# Nanobody substitutions against a Spo0E-like protein

The target is a Spo0E-like sporulation regulatory protein from Thermoactinomycetaceae.

Target sequence: MLTLEERRKVKRIRRSLTKLQLQVAAHEGDLDPSDLRIAVDNLCRAAETLADMHLETSRLVDPIRYVEEKLNTVRNTLVHKQLTK

Starting nanobody, numbered sequentially along the chain: QVQLVESGGGVVQPGRSLRLSCAASGFTFYDLFMGWYRQAPGKQRELVASIIIANGNIMYADSVKGRFTISRDNSKNTMYLQMNSLKPEDTAVYYCAKSVLNGLSIRMYWGQGTQVTVSS

In silico complex, binder last:
């Protein structure tokens, strides 16, 4: 069972997923197959982490932060390929 | 051939309401989302409200949250934007949009736009 704080953080992730779906859907153009493979890998990592949290078997120090990082990678891969300066 | 036709724009006083409609027609293979964008003079077009087709999830811009409501009538292939408590800052041309996936290409389809003017 999630704590109140964990439930709040999971709700934030759900909103971030909705935003990601929208950003990808609104990004007109061709999708690069190699970028799609990277995105799927990161989404699987995020989904596995969320499942582990539900099963109470996560070994990560901050699984919510890990999920958020994977979602950011998907967004940067499919919507923005930005050079970090 | 996809067509989107907006209606319901007009001139209203601050604090009043308008309801925009977007009738969609034409065959599309894999719809991703439908939504409303707006563009005020001298500004970039911004997303106002959207619905993800696959799961019905809705997102609003912060500037309209709590005042605008997006909805869809699947039986009529029509999307609506209920705009309450209108402000002068909401003055813009409002566009209906649909995103479609075809293979690895994402295509955006746009309506012609409908003017909304909020003034004293």
């Amino acid at each position: 069972m999630l704590t109140l704080e964990e439930r709040r953080k999971v709700k934030r992730i759900r909103r971030s997923l909705t935003k990601l779906q929208l950003q990808v859907a609104a990004h007109e153009g061709d999708l690069d197959p190699s970028d799609l493979r990277i995105a799927v890998d990161n989404l699987c990592r995020a989904a596995e982490t969320l499942a582990d949290m539900h099963l109470e078997t996560s070994r990560l120090v901050d699984p919510i932060r890990y999920v958020e990082e994977k979602l950011n990678t998907v967004r940067n891969t499919l919507v923005h390929k930005q050079l970090t300066k | 051939q996809v067509q989107l036709v907006e209606s319901g724009g007009g001139v209203v006083q601050p604090g009043r309401s308008l309801r925009l409609s977007c009738a969609a027609s034409g065959f599309t293979f894999y719809d991703l989302f439908m939504g409303w964008y707006r563009q005020a003079p001298g500004k970039q077009r911004e997303l106002v409200a959207s619905i993800i087709i696959a799961n019905g999830n809705i997102m609003y811009a912060d500037s309209v949250k709590g005042r605008f409501t997006i909805s869809r009538d699947n039986s009529k292939n029509t999307m609506y934007l209920q705009m309450n408590s209108l402000k002068p800052e909401d003055t813009a041309v409002y566009y209906c949009a649909k995103s479609v996936l075809n293979g690895l290409s994402i295509r955006m389809y746009w309506g012609q736009g409908t003017q909304v003017t909020v003034s004293s």

Every structure and binding change here is a computer prediction rather than a measurement.

## D31→N and M108→K

Problem: Where does the D31→N, M108→K mutant stand against the starting design, our incumbent?

Solution: Behind it in predicted binding, so both substitutions are dropped. The binder's D31, in CDR1, has no stable contact, while M108, in CDR3, rests against target E28 and hydrogen-bonds to it through its own backbone. Lysine might seem a natural partner for glutamate, but the mutant cannot be placed reliably, so contacts do not explain the loss.

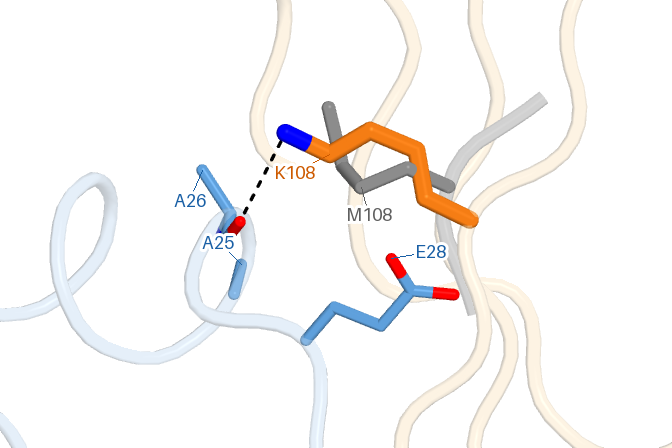
M108→K near target A25, A26 and E28, with the old side chain gray, the new one orange and target residues blue. Each close-up shows one of several predicted models, with close polar atoms joined by dashes; the description keeps to bonds found in a majority of the models.

## S50→T and S105→R

Problem: Would S50→T with S105→R hurt binding?

Solution: No, it is predicted to help, and this mutant becomes the incumbent. In CDR2, S50 only grazes target L22, whereas threonine, with its extra methyl group, packs against it. In CDR3, serine's hydrogen bond to target D30 becomes an arginine salt bridge. The binder's I106 also gains contact with target A25. Either substitution could supply the benefit.

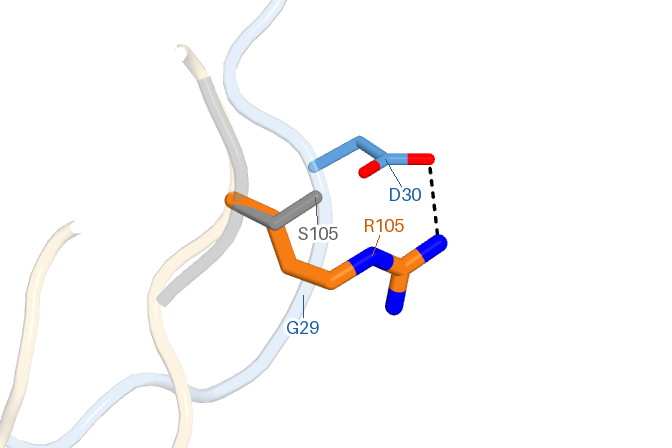
S105→R beside target G29 and D30.

## N55→H and I106→H

Problem: Is the N55→H, I106→H mutant a worse binder than the incumbent?

Solution: Yes, it is predicted to be far worse. N55, in CDR2, merely brushes target Q21. I106, in CDR3, nestles among target V24, A25, E28 and L31 and makes a backbone hydrogen bond with G29. No dependable pose emerges, but a polar ring plausibly suits that largely nonpolar site poorly.

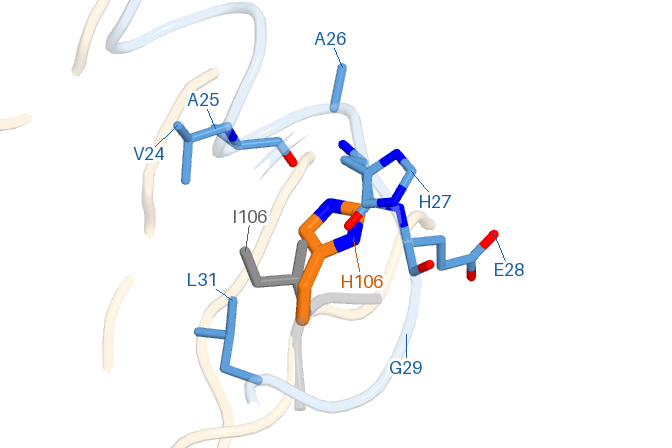
I106→H, overlaid on the incumbent's pose, near target V24, A25, E28 and L31.

## M59→Y, L101→Y and M108→Y

Problem: How does the mutant with M59→Y, L101→Y and M108→Y compare with the incumbent?

Solution: It falls far behind in modelled binding. M59, in CDR2, lies across target T18, K19 and L22; in CDR3, L101 skims target L31 and M108 leans on E28. Rigid rings may not fit where flexible chains do, though the mutant's placement is too uncertain to tell.

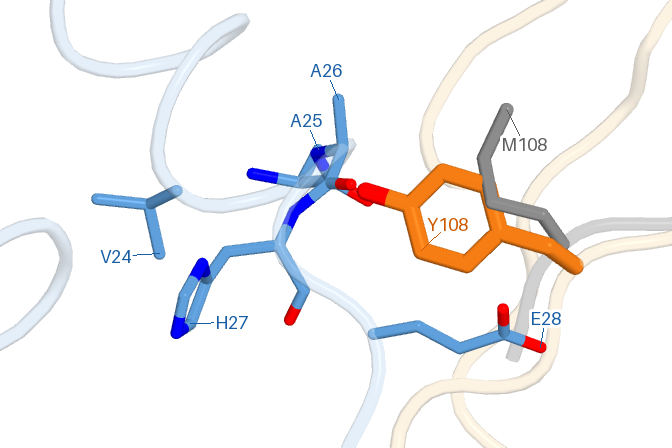
M108→Y, overlaid on the incumbent's pose, near target A25, A26 and E28.

## T50→G and I106→Y

Problem: Would T50→G with I106→Y weaken the nanobody's hold?

Solution: Yes, it is predicted to hurt badly, and no convincing complex forms in the model. Glycine removes the side chain that meets target L22, while tyrosine puts a large ring where isoleucine fits against target V24 and L31. Lost packing, crowding or both could be responsible.

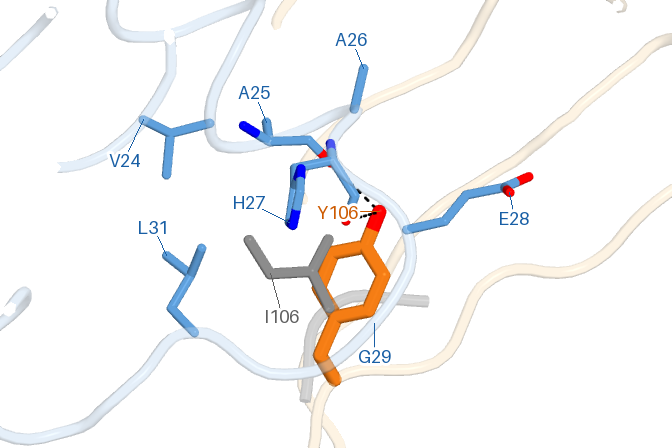
I106→Y near target V24, A25, E28 and L31.

## F33→A and I58→P

Problem: Does the F33→A, I58→P mutant bind less well than the incumbent?

Solution: No, it is expected to bind better, and both substitutions are kept. F33, in CDR1, covers target L22, A25 and A26, whereas alanine scarcely reaches L22 and A25. In CDR2, I58 has no lasting contact, and proline just grazes target T18. These contacts do not explain the gain. Perhaps removing the ring lets neighbors settle, or proline stiffens the backbone usefully.

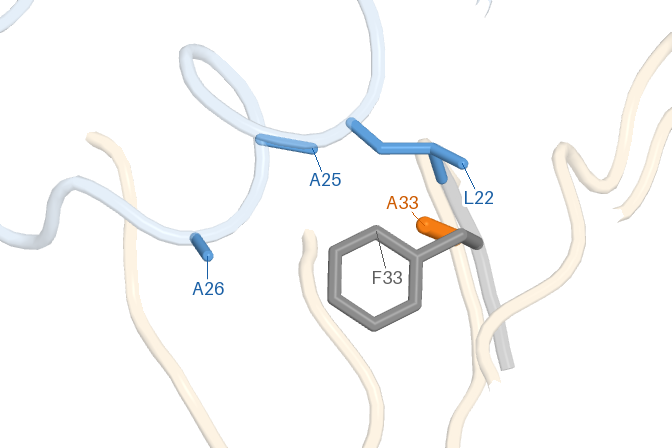
F33→A facing target L22, A25 and A26.

## T50→W and I52→M

Problem: Where do T50→W and I52→M leave the binder relative to the incumbent?

Solution: Behind it, by prediction. Tryptophan keeps the contact with target L22, which the binder's L47 now also meets. However, I52, in CDR2, spans target T18, Q21 and L22, and methionine retains only Q21. That narrower coverage of the helix may be the cost, although tryptophan's bulk could contribute.

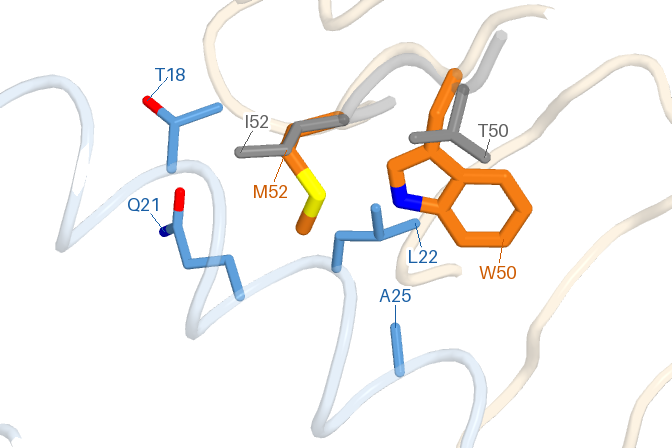
I52→M and T50→W near target T18, Q21, L22 and A25.

## T50→F, L104→H and I106→W

Problem: Would T50→F, L104→H and I106→W together harm binding?

Solution: Yes, the predicted harm is large. In the incumbent, T50 meets target L22, while CDR3 pairs backbone to backbone with a target loop, L104 with L31 and I106 with G29. L104 also rests on target P33. Bulky rings might disrupt this close pairing, but there is no trustworthy pose to confirm it.

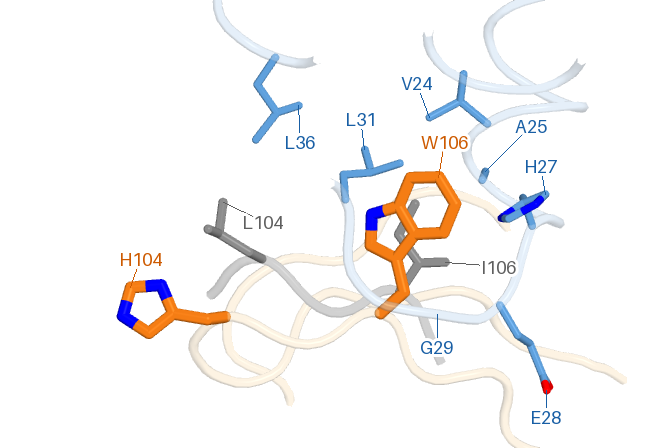
I106→W and L104→H near target V24, G29, L31 and L36.

## I52→R and M108→R

Problem: Is the I52→R, M108→R mutant poorer at binding than the incumbent?

Solution: Yes, much poorer in the model. R108 preserves the contacts with target E28 and adds a hydrogen bond to the backbone of A26. R52 keeps target Q21 but loses T18 and L22, as methionine does. The extra bond may be too little to repay the lost nonpolar packing.

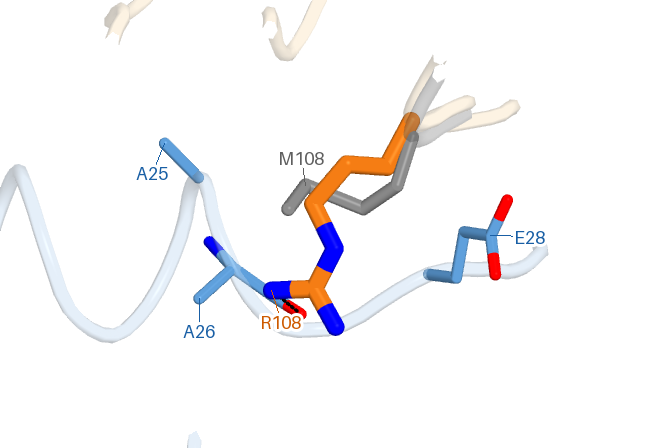
M108→R beside target A25, A26 and E28.

## S99→A and M108→D

Problem: How does the S99→A, M108→D mutant rank against the incumbent?

Solution: Far below it in computed binding, with no reliable placement. S99, in CDR3, sits against target A25 and hydrogen-bonds to its backbone; alanine lacks the hydroxyl for that bond. Aspartate at 108 would bring a negative charge beside target E28. Both are plausible liabilities.

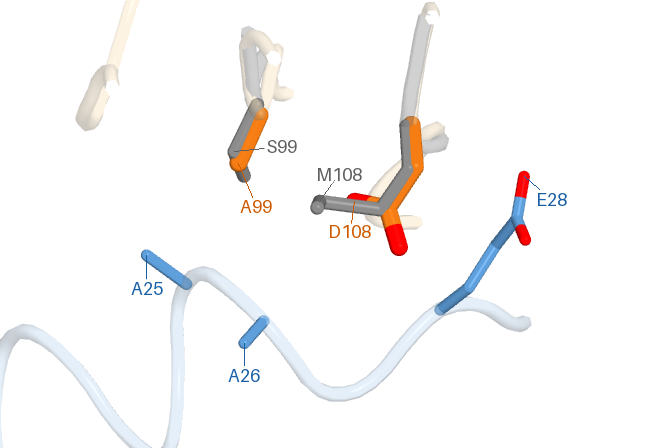
M108→D and S99→A, overlaid on the incumbent's pose, near target A25, A26 and E28.

## S99→T and R105→S

Problem: Would S99→T with R105→S loosen the binder's grip?

Solution: Yes, it is expected to loosen it greatly. Threonine retains both interactions with target A25. Serine at 105 gives up arginine's packing against target G29 and trades the D30 salt bridge for a hydrogen bond. The binder's R107 now pairs with D30, without rescuing the mutant. This suggests that arginine matters at 105 specifically, though threonine may carry a hidden cost.

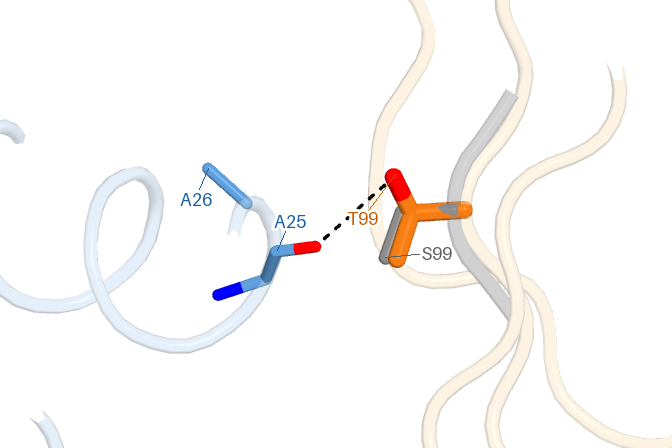
S99→T beside target A25 and A26.

## M59→V and S99→V

Problem: Is the M59→V, S99→V mutant weaker than the incumbent?

Solution: Yes, its predicted binding is far weaker, and its pose is unresolved. Valine may be too short to reach target K19 and L22 as M59 does. At 99, its side chain cannot replace serine's hydrogen bond to target A25.

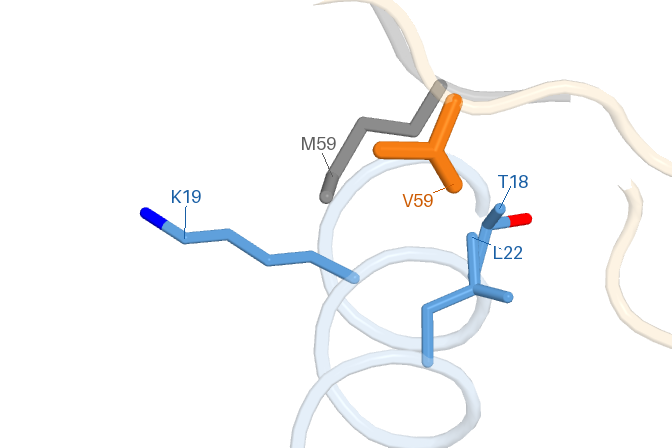
M59→V, overlaid on the incumbent's pose, near target T18, K19 and L22.

## L32→F, T50→W and R107→G

Problem: Where does the mutant with L32→F, T50→W and R107→G stand?

Solution: Far behind the incumbent in predicted binding. L32, in CDR1, contacts target A25, T50 contacts L22, and R107 only brushes E28. The model finds no convincing arrangement. Two larger rings could crowd the target helix, and glycine could make CDR3 floppier.

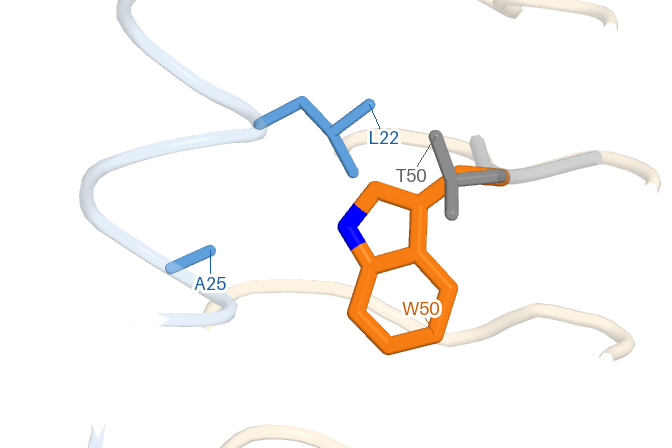
T50→W near target L22 and A25.

## I52→L and I106→H

Problem: Would I52→L with I106→H hurt attachment to the target?

Solution: Yes, severely, according to the prediction, which leaves the pose uncertain. Leucine keeps the hydrophobic character facing target T18, Q21 and L22 but shifts the branch point. Histidine again replaces the isoleucine against target V24 and L31. It is the likelier cause, though it is not tested alone.

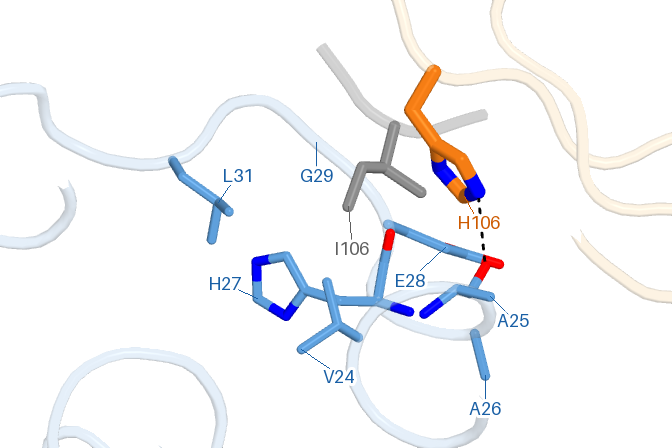
I106→H near target V24, E28, G29 and L31.

## L104→V and M108→K

Problem: Is the L104→V, M108→K mutant worse at binding than the incumbent?

Solution: Yes, it is computed to be worse. V104 lies against target D30, losing leucine's contact with P33 and its backbone bond with L31. K108 holds on to target E28 and adds a hydrogen bond to the backbone of A26. The disturbed loop pairing may outweigh that addition.

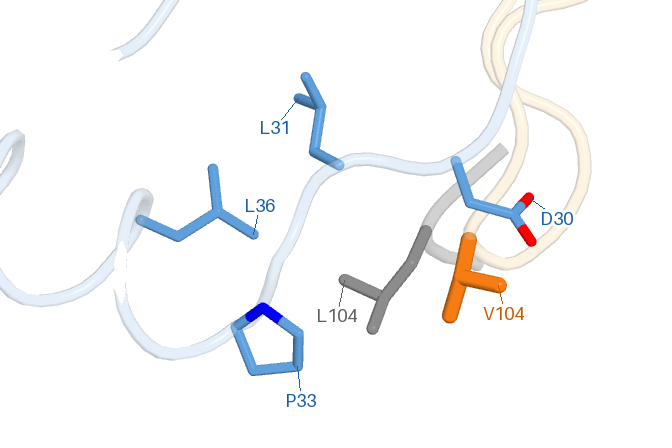
L104→V near target D30, L31, P33 and L36.

## T50→S, R107→E and M108→V

Problem: Where do T50→S, R107→E and M108→V place the binder?

Solution: Ahead in predicted binding, making this mutant the incumbent. S50 still meets target L22, E107 grazes target E28 as arginine does, and V108 keeps both the packing and the backbone bond with E28. With contacts so similar, the gain is unexplained. The return to serine does hint that R105 matters more than T50 in their earlier joint gain.

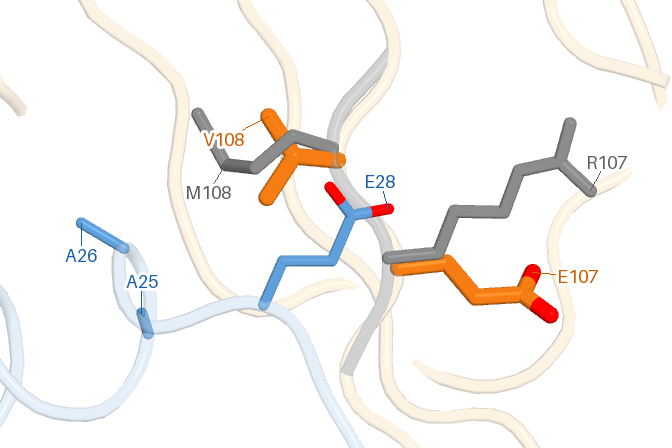
M108→V and R107→E near target A25, A26 and E28.

## What this target wants

The best design of the series carries F33→A, I58→P, S105→R, R107→E and M108→V. It is predicted to bind far better than the start, with moderate confidence in its modelled interface.

Final sequence: QVQLVESGGGVVQPGRSLRLSCAASGFTFYDLAMGWYRQAPGKQRELVASIIIANGNPMYADSVKGRFTISRDNSKNTMYLQMNSLKPEDTAVYYCAKSVLNGLRIEVYWGQGTQVTVSS

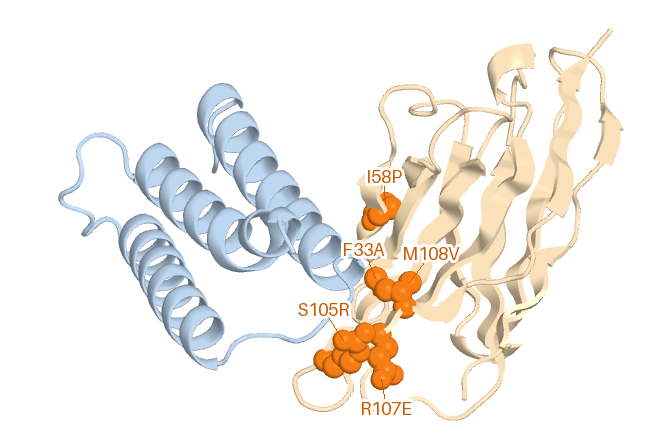
The whole final complex, with the target pale blue, the binder pale orange and side chains that differ from the start as orange spheres.

Along the target helix from T18 to A25, the predictions favor moderate nonpolar side chains at binder L32, I52 and M59, with N57 resting on target T18. They favor small residues nearby: serine or threonine at 50, and serine at 99 to bond with the backbone of target A25. Alanine at 33 with proline at 58 is preferred as a pair.

Along the target loop from E28 to L31, they favor backbone pairing through binder L104 and I106, arginine at 105 for target D30, and an uncharged methionine or valine at 108 against E28.

The predictions discourage aromatic rings at binder positions 50 and 106, charge at 108, and replacing I52, S99 or L104. Because every mutant combines substitutions, these preferences are inferences from recurring patterns.